Scientist: A leucine stands out beside a patch rich in alanine and valine on our target, ferredoxin. We are fitting a 65-residue minibinder to that surface.

The target sequence is: MTKYKVTYDRDGCISAAACVAVNAKWWVLDAADGRANLLNAEKNPETGLFEVIIGEGELAAMKAAAEVCPVLIIHIYNAETGEQVF

The starting binder is: FEEEIVKYIVYATRRFPFDEEVRKKNFKLVLAMQNGASDKEIMRLFDEFIDAVMKADEEDALLNN

Folding the sequences together gives this model.
Amino acid sequence: MTKYKVTYDRDGCISAAACVAVNAKWWVLDAADGRANLLNAEKNPETGLFEVIIGEGELAAMKAAAEVCPVLIIHIYNAETGEQVF
Amino acid sequence: FEEEIVKYIVYATRRFPFDEEVRKKNFKLVLAMQNGASDKEIMRLFDEFIDAVMKADEEDALLNN
Repeated sequence: MTKYKVTYDRDGCISAAACVAVNAKWWVLDAADGRANLLNAEKNPETGLFEVIIGEGELAAMKAAAEVCPVLIIHIYNAETGEQVF
Repeated sequence: FEEEIVKYIVYATRRFPFDEEVRKKNFKLVLAMQNGASDKEIMRLFDEFIDAVMKADEEDALLNN
């Protein structure tokens, strides 16, 4: 089963909220600062990026969220090979 | 979320990602849907969102003439 790593630069979020609208399973708005949170993600202390591993069944919806982000701060990689797939 | 509402959110985000009123109304609408607001409240916020998008469309049309 192919796994994917999603990375998210939360500091770059402009509160567009479209990622939540298209993928509410993995994205929620934080009412405190208006930025999106990637659920179950952990912040990588070396990069400052939030990261989560998803299964291949989640890829299409996560790509939809990444695509609608107007500042393109959501990226997706093959977790086994490191190949960037979005 | 309601499929028709999501279509308009995607449209507005792609067309007017930096229009302040569109973004503000979009945020309020999505937050309300996330929090399980009533259908009546969601439709009210959707109407306000559509008004903001229509105004952005009008302003864009004038600038491109």

How do they meet?

Colleague: Every structure and outcome here is calculated, not measured. The binder's F1 and its first helix, through V6, I9, V10 and T13, cover target A18, V20, A21, A24, V68 and P70. Binder R14 forms a salt bridge with target E67, and the loop residues P17 and F18 lie against target I14, P70 and V71. From the second helix, F27, V30, L31 and Q34 surround that target leucine, L29, while N26 hydrogen-bonds to the backbone of target A16.

Scientist: What do the substitutions F1I and R23L do to the starting binder?

Colleague: They are predicted to impair binding. L23 rests on target A16, which arginine only grazed, but I1 gives up the phenylalanine's hold on target V20, A21 and A24. Uncovering that nonpolar patch may be the cost, though the two effects cannot be separated.

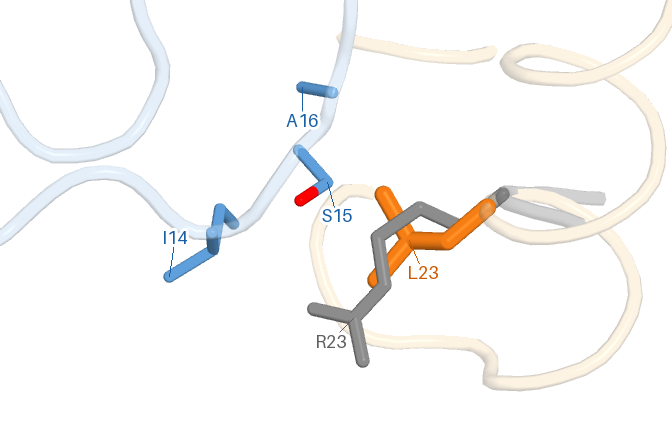
R23L beside target I14, S15 and A16, with the old side chain gray, the new one orange and target residues blue. Throughout, dashed lines are the polar contacts of just the one model drawn; the discussion ignores those that don't recur across predictions.

Scientist: What about V30N, in the second helix?

Colleague: The modelled interface deteriorates sharply. Valine sits against target A17, V20 and L29, and with asparagine the binder cannot be placed reliably. A polar amide probably finds too little among those side chains to repay the water it must shed.

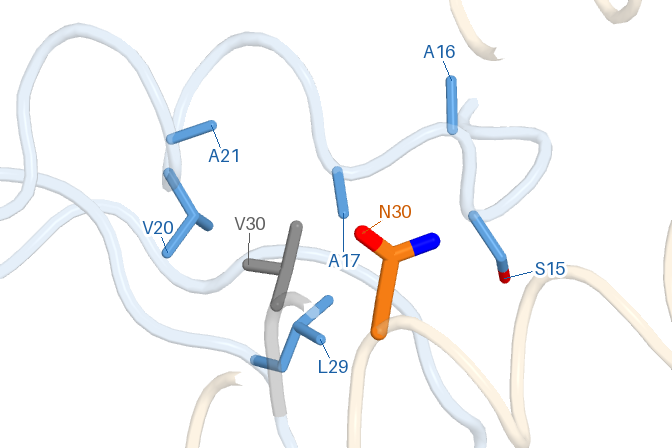
V30N with target A17, V20 and L29.

Scientist: And N26M together with F27L?

Colleague: The pair is computed to be unfavorable. M26 touches target A16 but loses the backbone hydrogen bond, and L27 keeps target L29 and G34 while leaving S15. Binder L31 gains target A31, but the salt bridge to target E67 disappears. The lost polar contacts may outweigh the added packing.

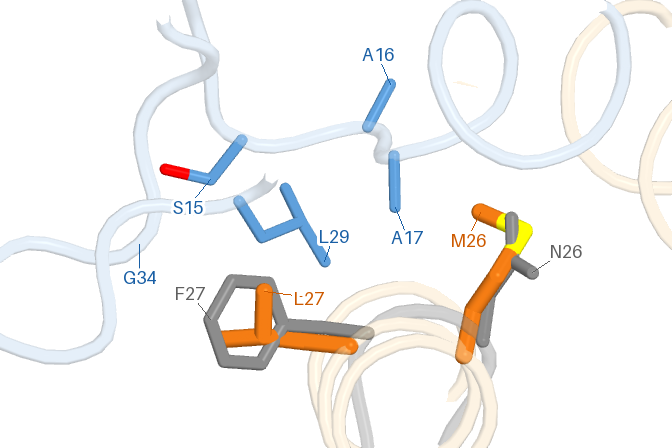
N26M and F27L near target S15, A16, L29 and G34.

Scientist: Suppose F27L comes with L31F instead?

Colleague: Predicted binding is essentially unchanged, so the start remains the running best. L27 contacts target S15 and L29 but not G34, while the larger F31 keeps target L29 and extends to A31. This looks like an even exchange of nonpolar contacts.

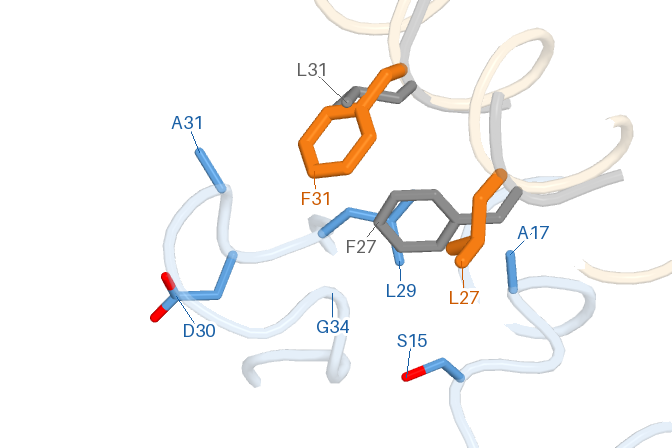
F27L and L31F near target S15, L29, A31 and G34.

Scientist: How does V30A fare?

Colleague: It is strongly disfavored by the calculation. As with asparagine, no dependable binding arrangement emerges. Alanine is nonpolar, so polarity cannot explain both results; position 30 seems also to need enough bulk to fill the space between target A17, V20 and L29.

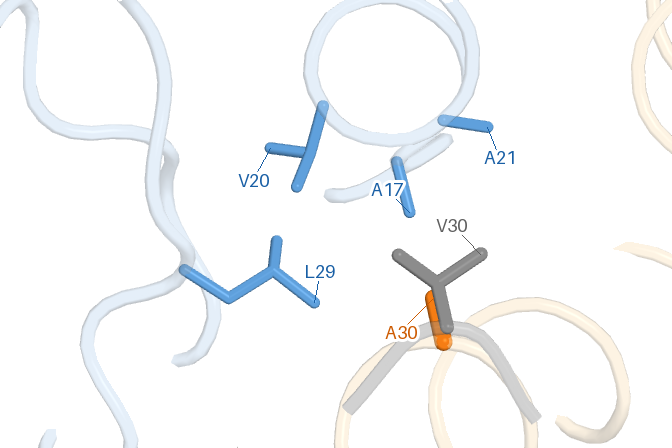
V30A among target A17, V20, A21 and L29.

Scientist: What happens with N26T and F27R?

Colleague: This design is predicted to bind far more tightly and becomes the running best. R27 keeps the ring's contacts with target S15, L29 and G34 and adds a hydrogen bond to the S15 backbone. Arginine plausibly suits the spot because its stem packs while its tip donates hydrogen bonds. Binder R23 now bonds to the backbone of target I14 and lies against I14 and A16. T26 only skims target A16 and A17, losing asparagine's bond, and the salt bridge to target E67 goes too. Neither substitution can take sole credit.

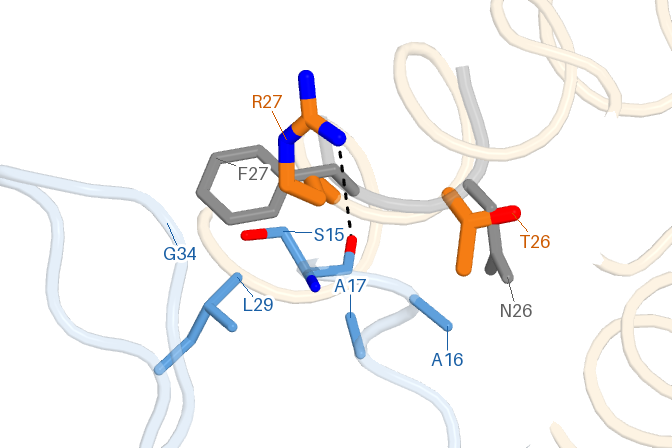
N26T and F27R beside target S15, A16, A17, L29 and G34.

Scientist: With those carried forward, what does Q34H do?

Colleague: It is predicted to impair binding severely. Glutamine lies along target V28 and L29 and bonds to the L29 backbone, whereas histidine contacts only target A24. Binder F1 also leaves its patch. The stiffer ring presumably cannot put a polar group where the amide did.

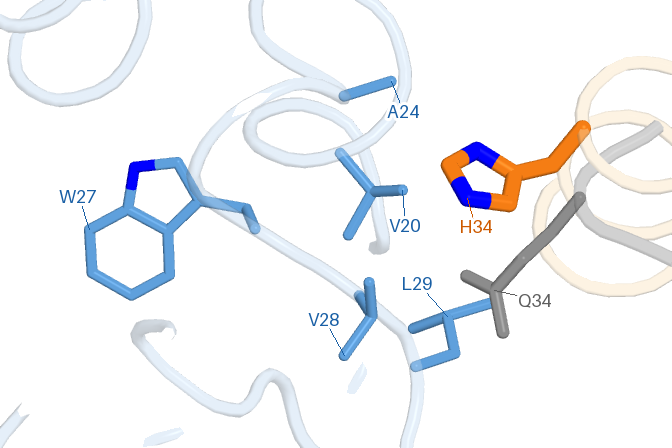
Q34H near target A24, V28 and L29.

Scientist: And F1I combined with R23Y?

Colleague: That is computed to be highly unfavorable. I1 again finds no lasting contact. Y23 still rests on target I14 and A16 but lacks arginine's backbone bond, and binder P17 leaves target P70. Both designs containing F1I suffer, which suggests the phenylalanine matters without isolating it.

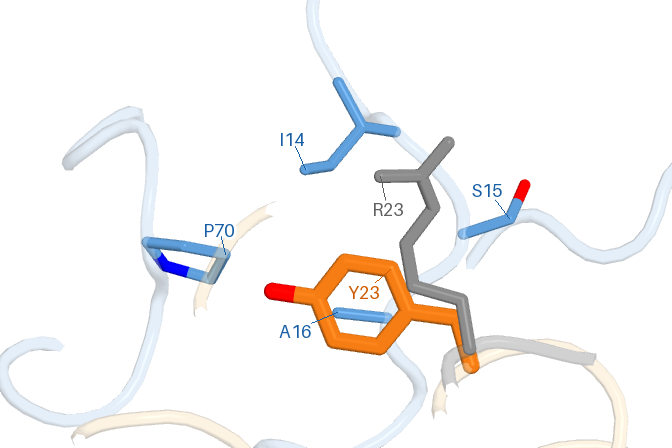
R23Y beside target I14, S15, A16 and P70.

Scientist: What about N65Q, at the binder's C-terminus?

Colleague: It is favored by the calculation and joins the running best. Neither asparagine nor glutamine makes a steady contact with the target there, so the contacts do not explain the gain.

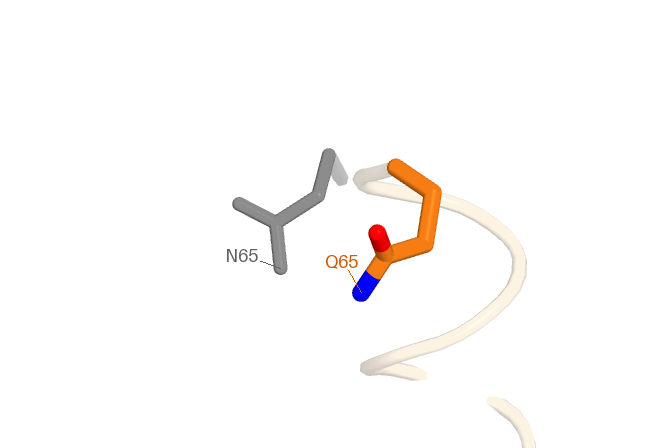
N65Q, with no target residue close enough to draw.

Scientist: How do P17F and R27T compare with that design?

Colleague: The result is predicted to bind more weakly. In the loop, F17 keeps target P70 and reaches I14, but binder F18 loses that same I14, and binder R23 loses target A16. T27 retains target S15 and L29 without the backbone bond or the G34 contact. The added ring may simply displace its neighbor.

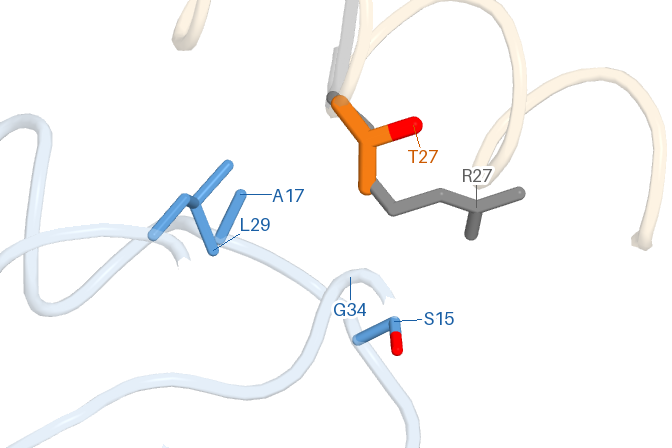
R27T near target S15, A17, L29 and G34.

Scientist: What of L31F with E58I?

Colleague: The calculation is about neutral, and neither is kept. Binder L31 already reaches target L29 and A31 in the running best, so phenylalanine adds no new partner, while binder R27 slips off target L29. Position 58, in the third helix, has no stable target contact either way.

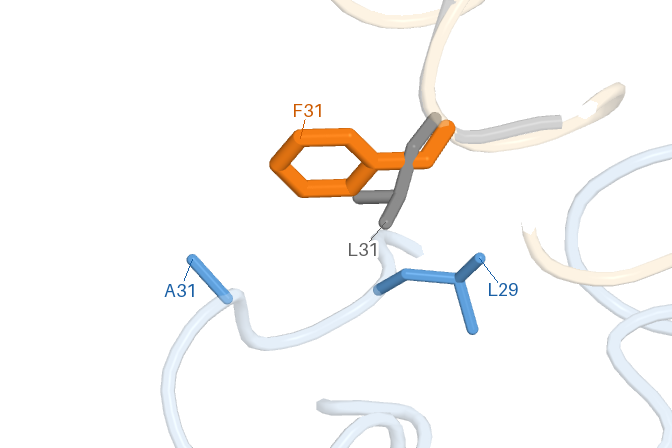
L31F with target L29 and A31.

Scientist: And R23K with R27S?

Colleague: Predicted binding holds roughly level, and the arginines stay. K23 and S27 lose the arginines' packing but preserve the hydrogen bonds to the backbone of target I14 and S15, respectively. That suggests these bonds matter more than side-chain bulk along this target loop.

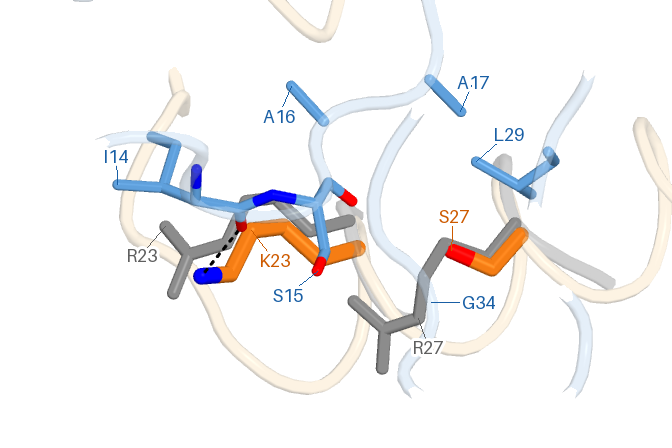
R23K and R27S beside target I14, S15, A16 and L29.

Scientist: In the first helix, what do I9V and V10L do?

Colleague: The modelled interface deteriorates greatly. V9 still meets target A18 and A21, L10 adds target V22 to V68, and binder F18 gains target V71. However, binder R27 loses its bond to target S15 and its contact with L29. Resizing side chains on one helix may shift how the other sits.

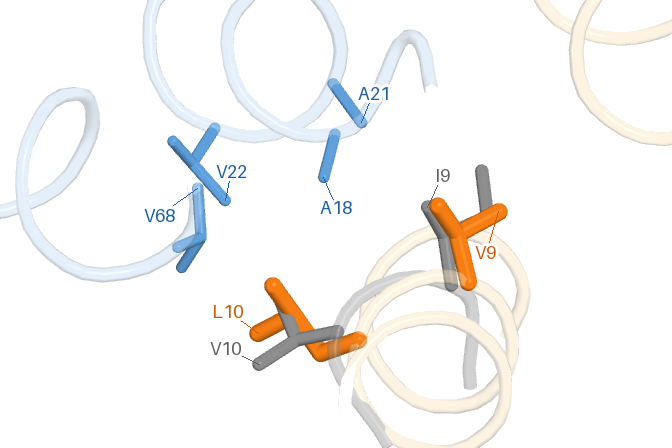
I9V and V10L against target A18, A21, V22 and V68.

Scientist: What about V6M and T26Q?

Colleague: This design is predicted to bind much more weakly. Q26 restores a hydrogen bond to the backbone of target A16, but M6 keeps only V22 of the valine's target partners, A21 and V22. Binder F1 loses its patch as well, perhaps because the longer methionine unsettles that end of the binder.

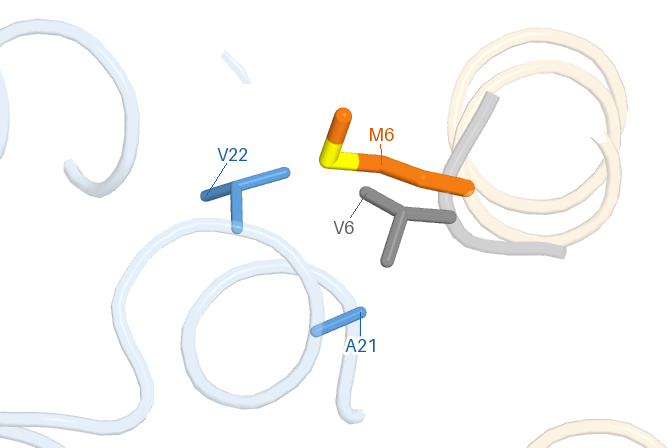
V6M beside target A21 and V22.

Scientist: How do K28D and F49H fare?

Colleague: The modelled interface improves, and both enter the running best. Neither position, in the second and third helices respectively, holds the target before or after. Elsewhere, binder R14 regains its salt bridge with target E67, binder F18 meets target P70, and binder T26 settles on target A17. The effect is presumably indirect.

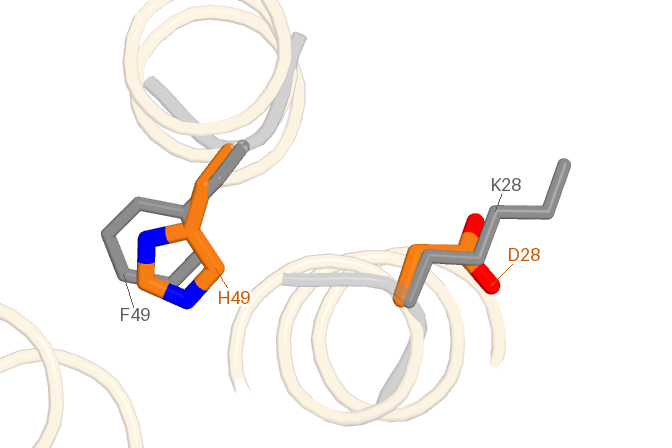
K28D and F49H, with no target residue near enough to show.

Scientist: What does R27K do?

Colleague: It is computed to be unfavorable. Lysine keeps the charge but only brushes target S15, A17, L29 and G34, without the S15 backbone bond, and binder T26 leaves target A17. Positive charge alone seems insufficient here.

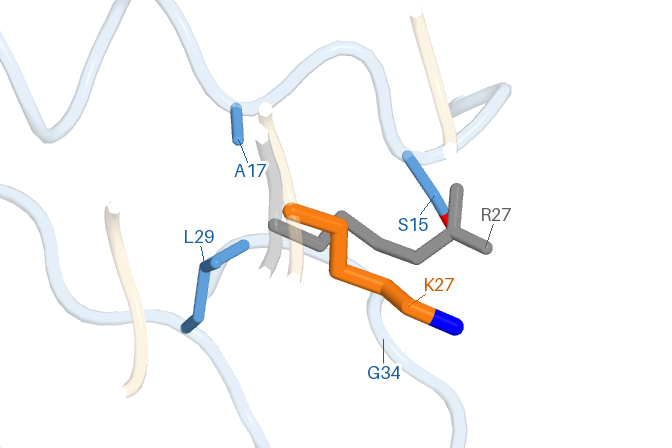
R27K near target S15, A17, L29 and G34.

Scientist: And V6N with V30T?

Colleague: They are heavily disfavored by the calculation. N6 touches target A21 and bonds to its backbone but loses V22. T30, although shaped like valine, keeps target V20 and L29 while losing A17, and binder F1 comes away again. Polar groups probably suit these nonpolar sites poorly, though the blame cannot be divided.

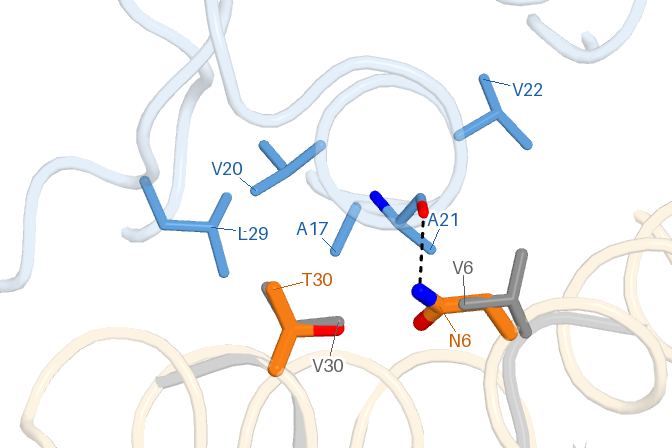
V6N and V30T among target A17, V20, A21, V22 and L29.

Scientist: Which design comes out best overall?

Colleague: The one carrying N26T, F27R, K28D, F49H and N65Q, which is predicted to bind far more tightly than the start, with a confidently modelled interface.

Its sequence is: FEEEIVKYIVYATRRFPFDEEVRKKTRDLVLAMQNGASDKEIMRLFDEHIDAVMKADEEDALLNQ

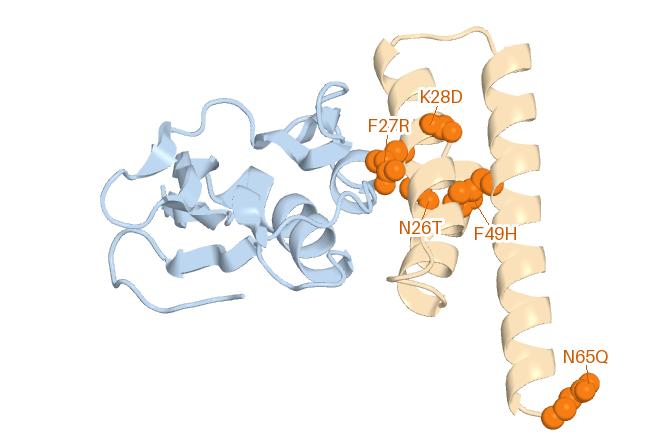
The whole final complex, with the target pale blue, the binder pale orange and side chains that differ from the start as orange spheres.

Scientist: So what does this target want from a binder?

Colleague: The predictions favor a closely fitted nonpolar center, edged by hydrogen bonds to the target's backbone. The clearest preferences are binder V30, against target A17, V20 and L29, and binder Q34, bonding to target L29. Positions 23 and 27 favor donors that reach the backbone of target I14 and S15: arginines serve, and lysine at 23 paired with serine at 27 does about as well.

On evidence from paired substitutions, the predictions also favor keeping the binder's aromatic F1 and aliphatic V6, I9 and V10 over the target's helices. Binder T13, P17, F18, T26 and L31 complete the packing, and R14 pairs with target E67.

They disfavor a smaller or polar residue at binder position 30, histidine at 34, lysine at 27 and, less certainly, resized or polar side chains on the first helix's nonpolar face. An extra contact tends not to help when it comes at the expense of F1's packing or the hydrogen bond from position 27.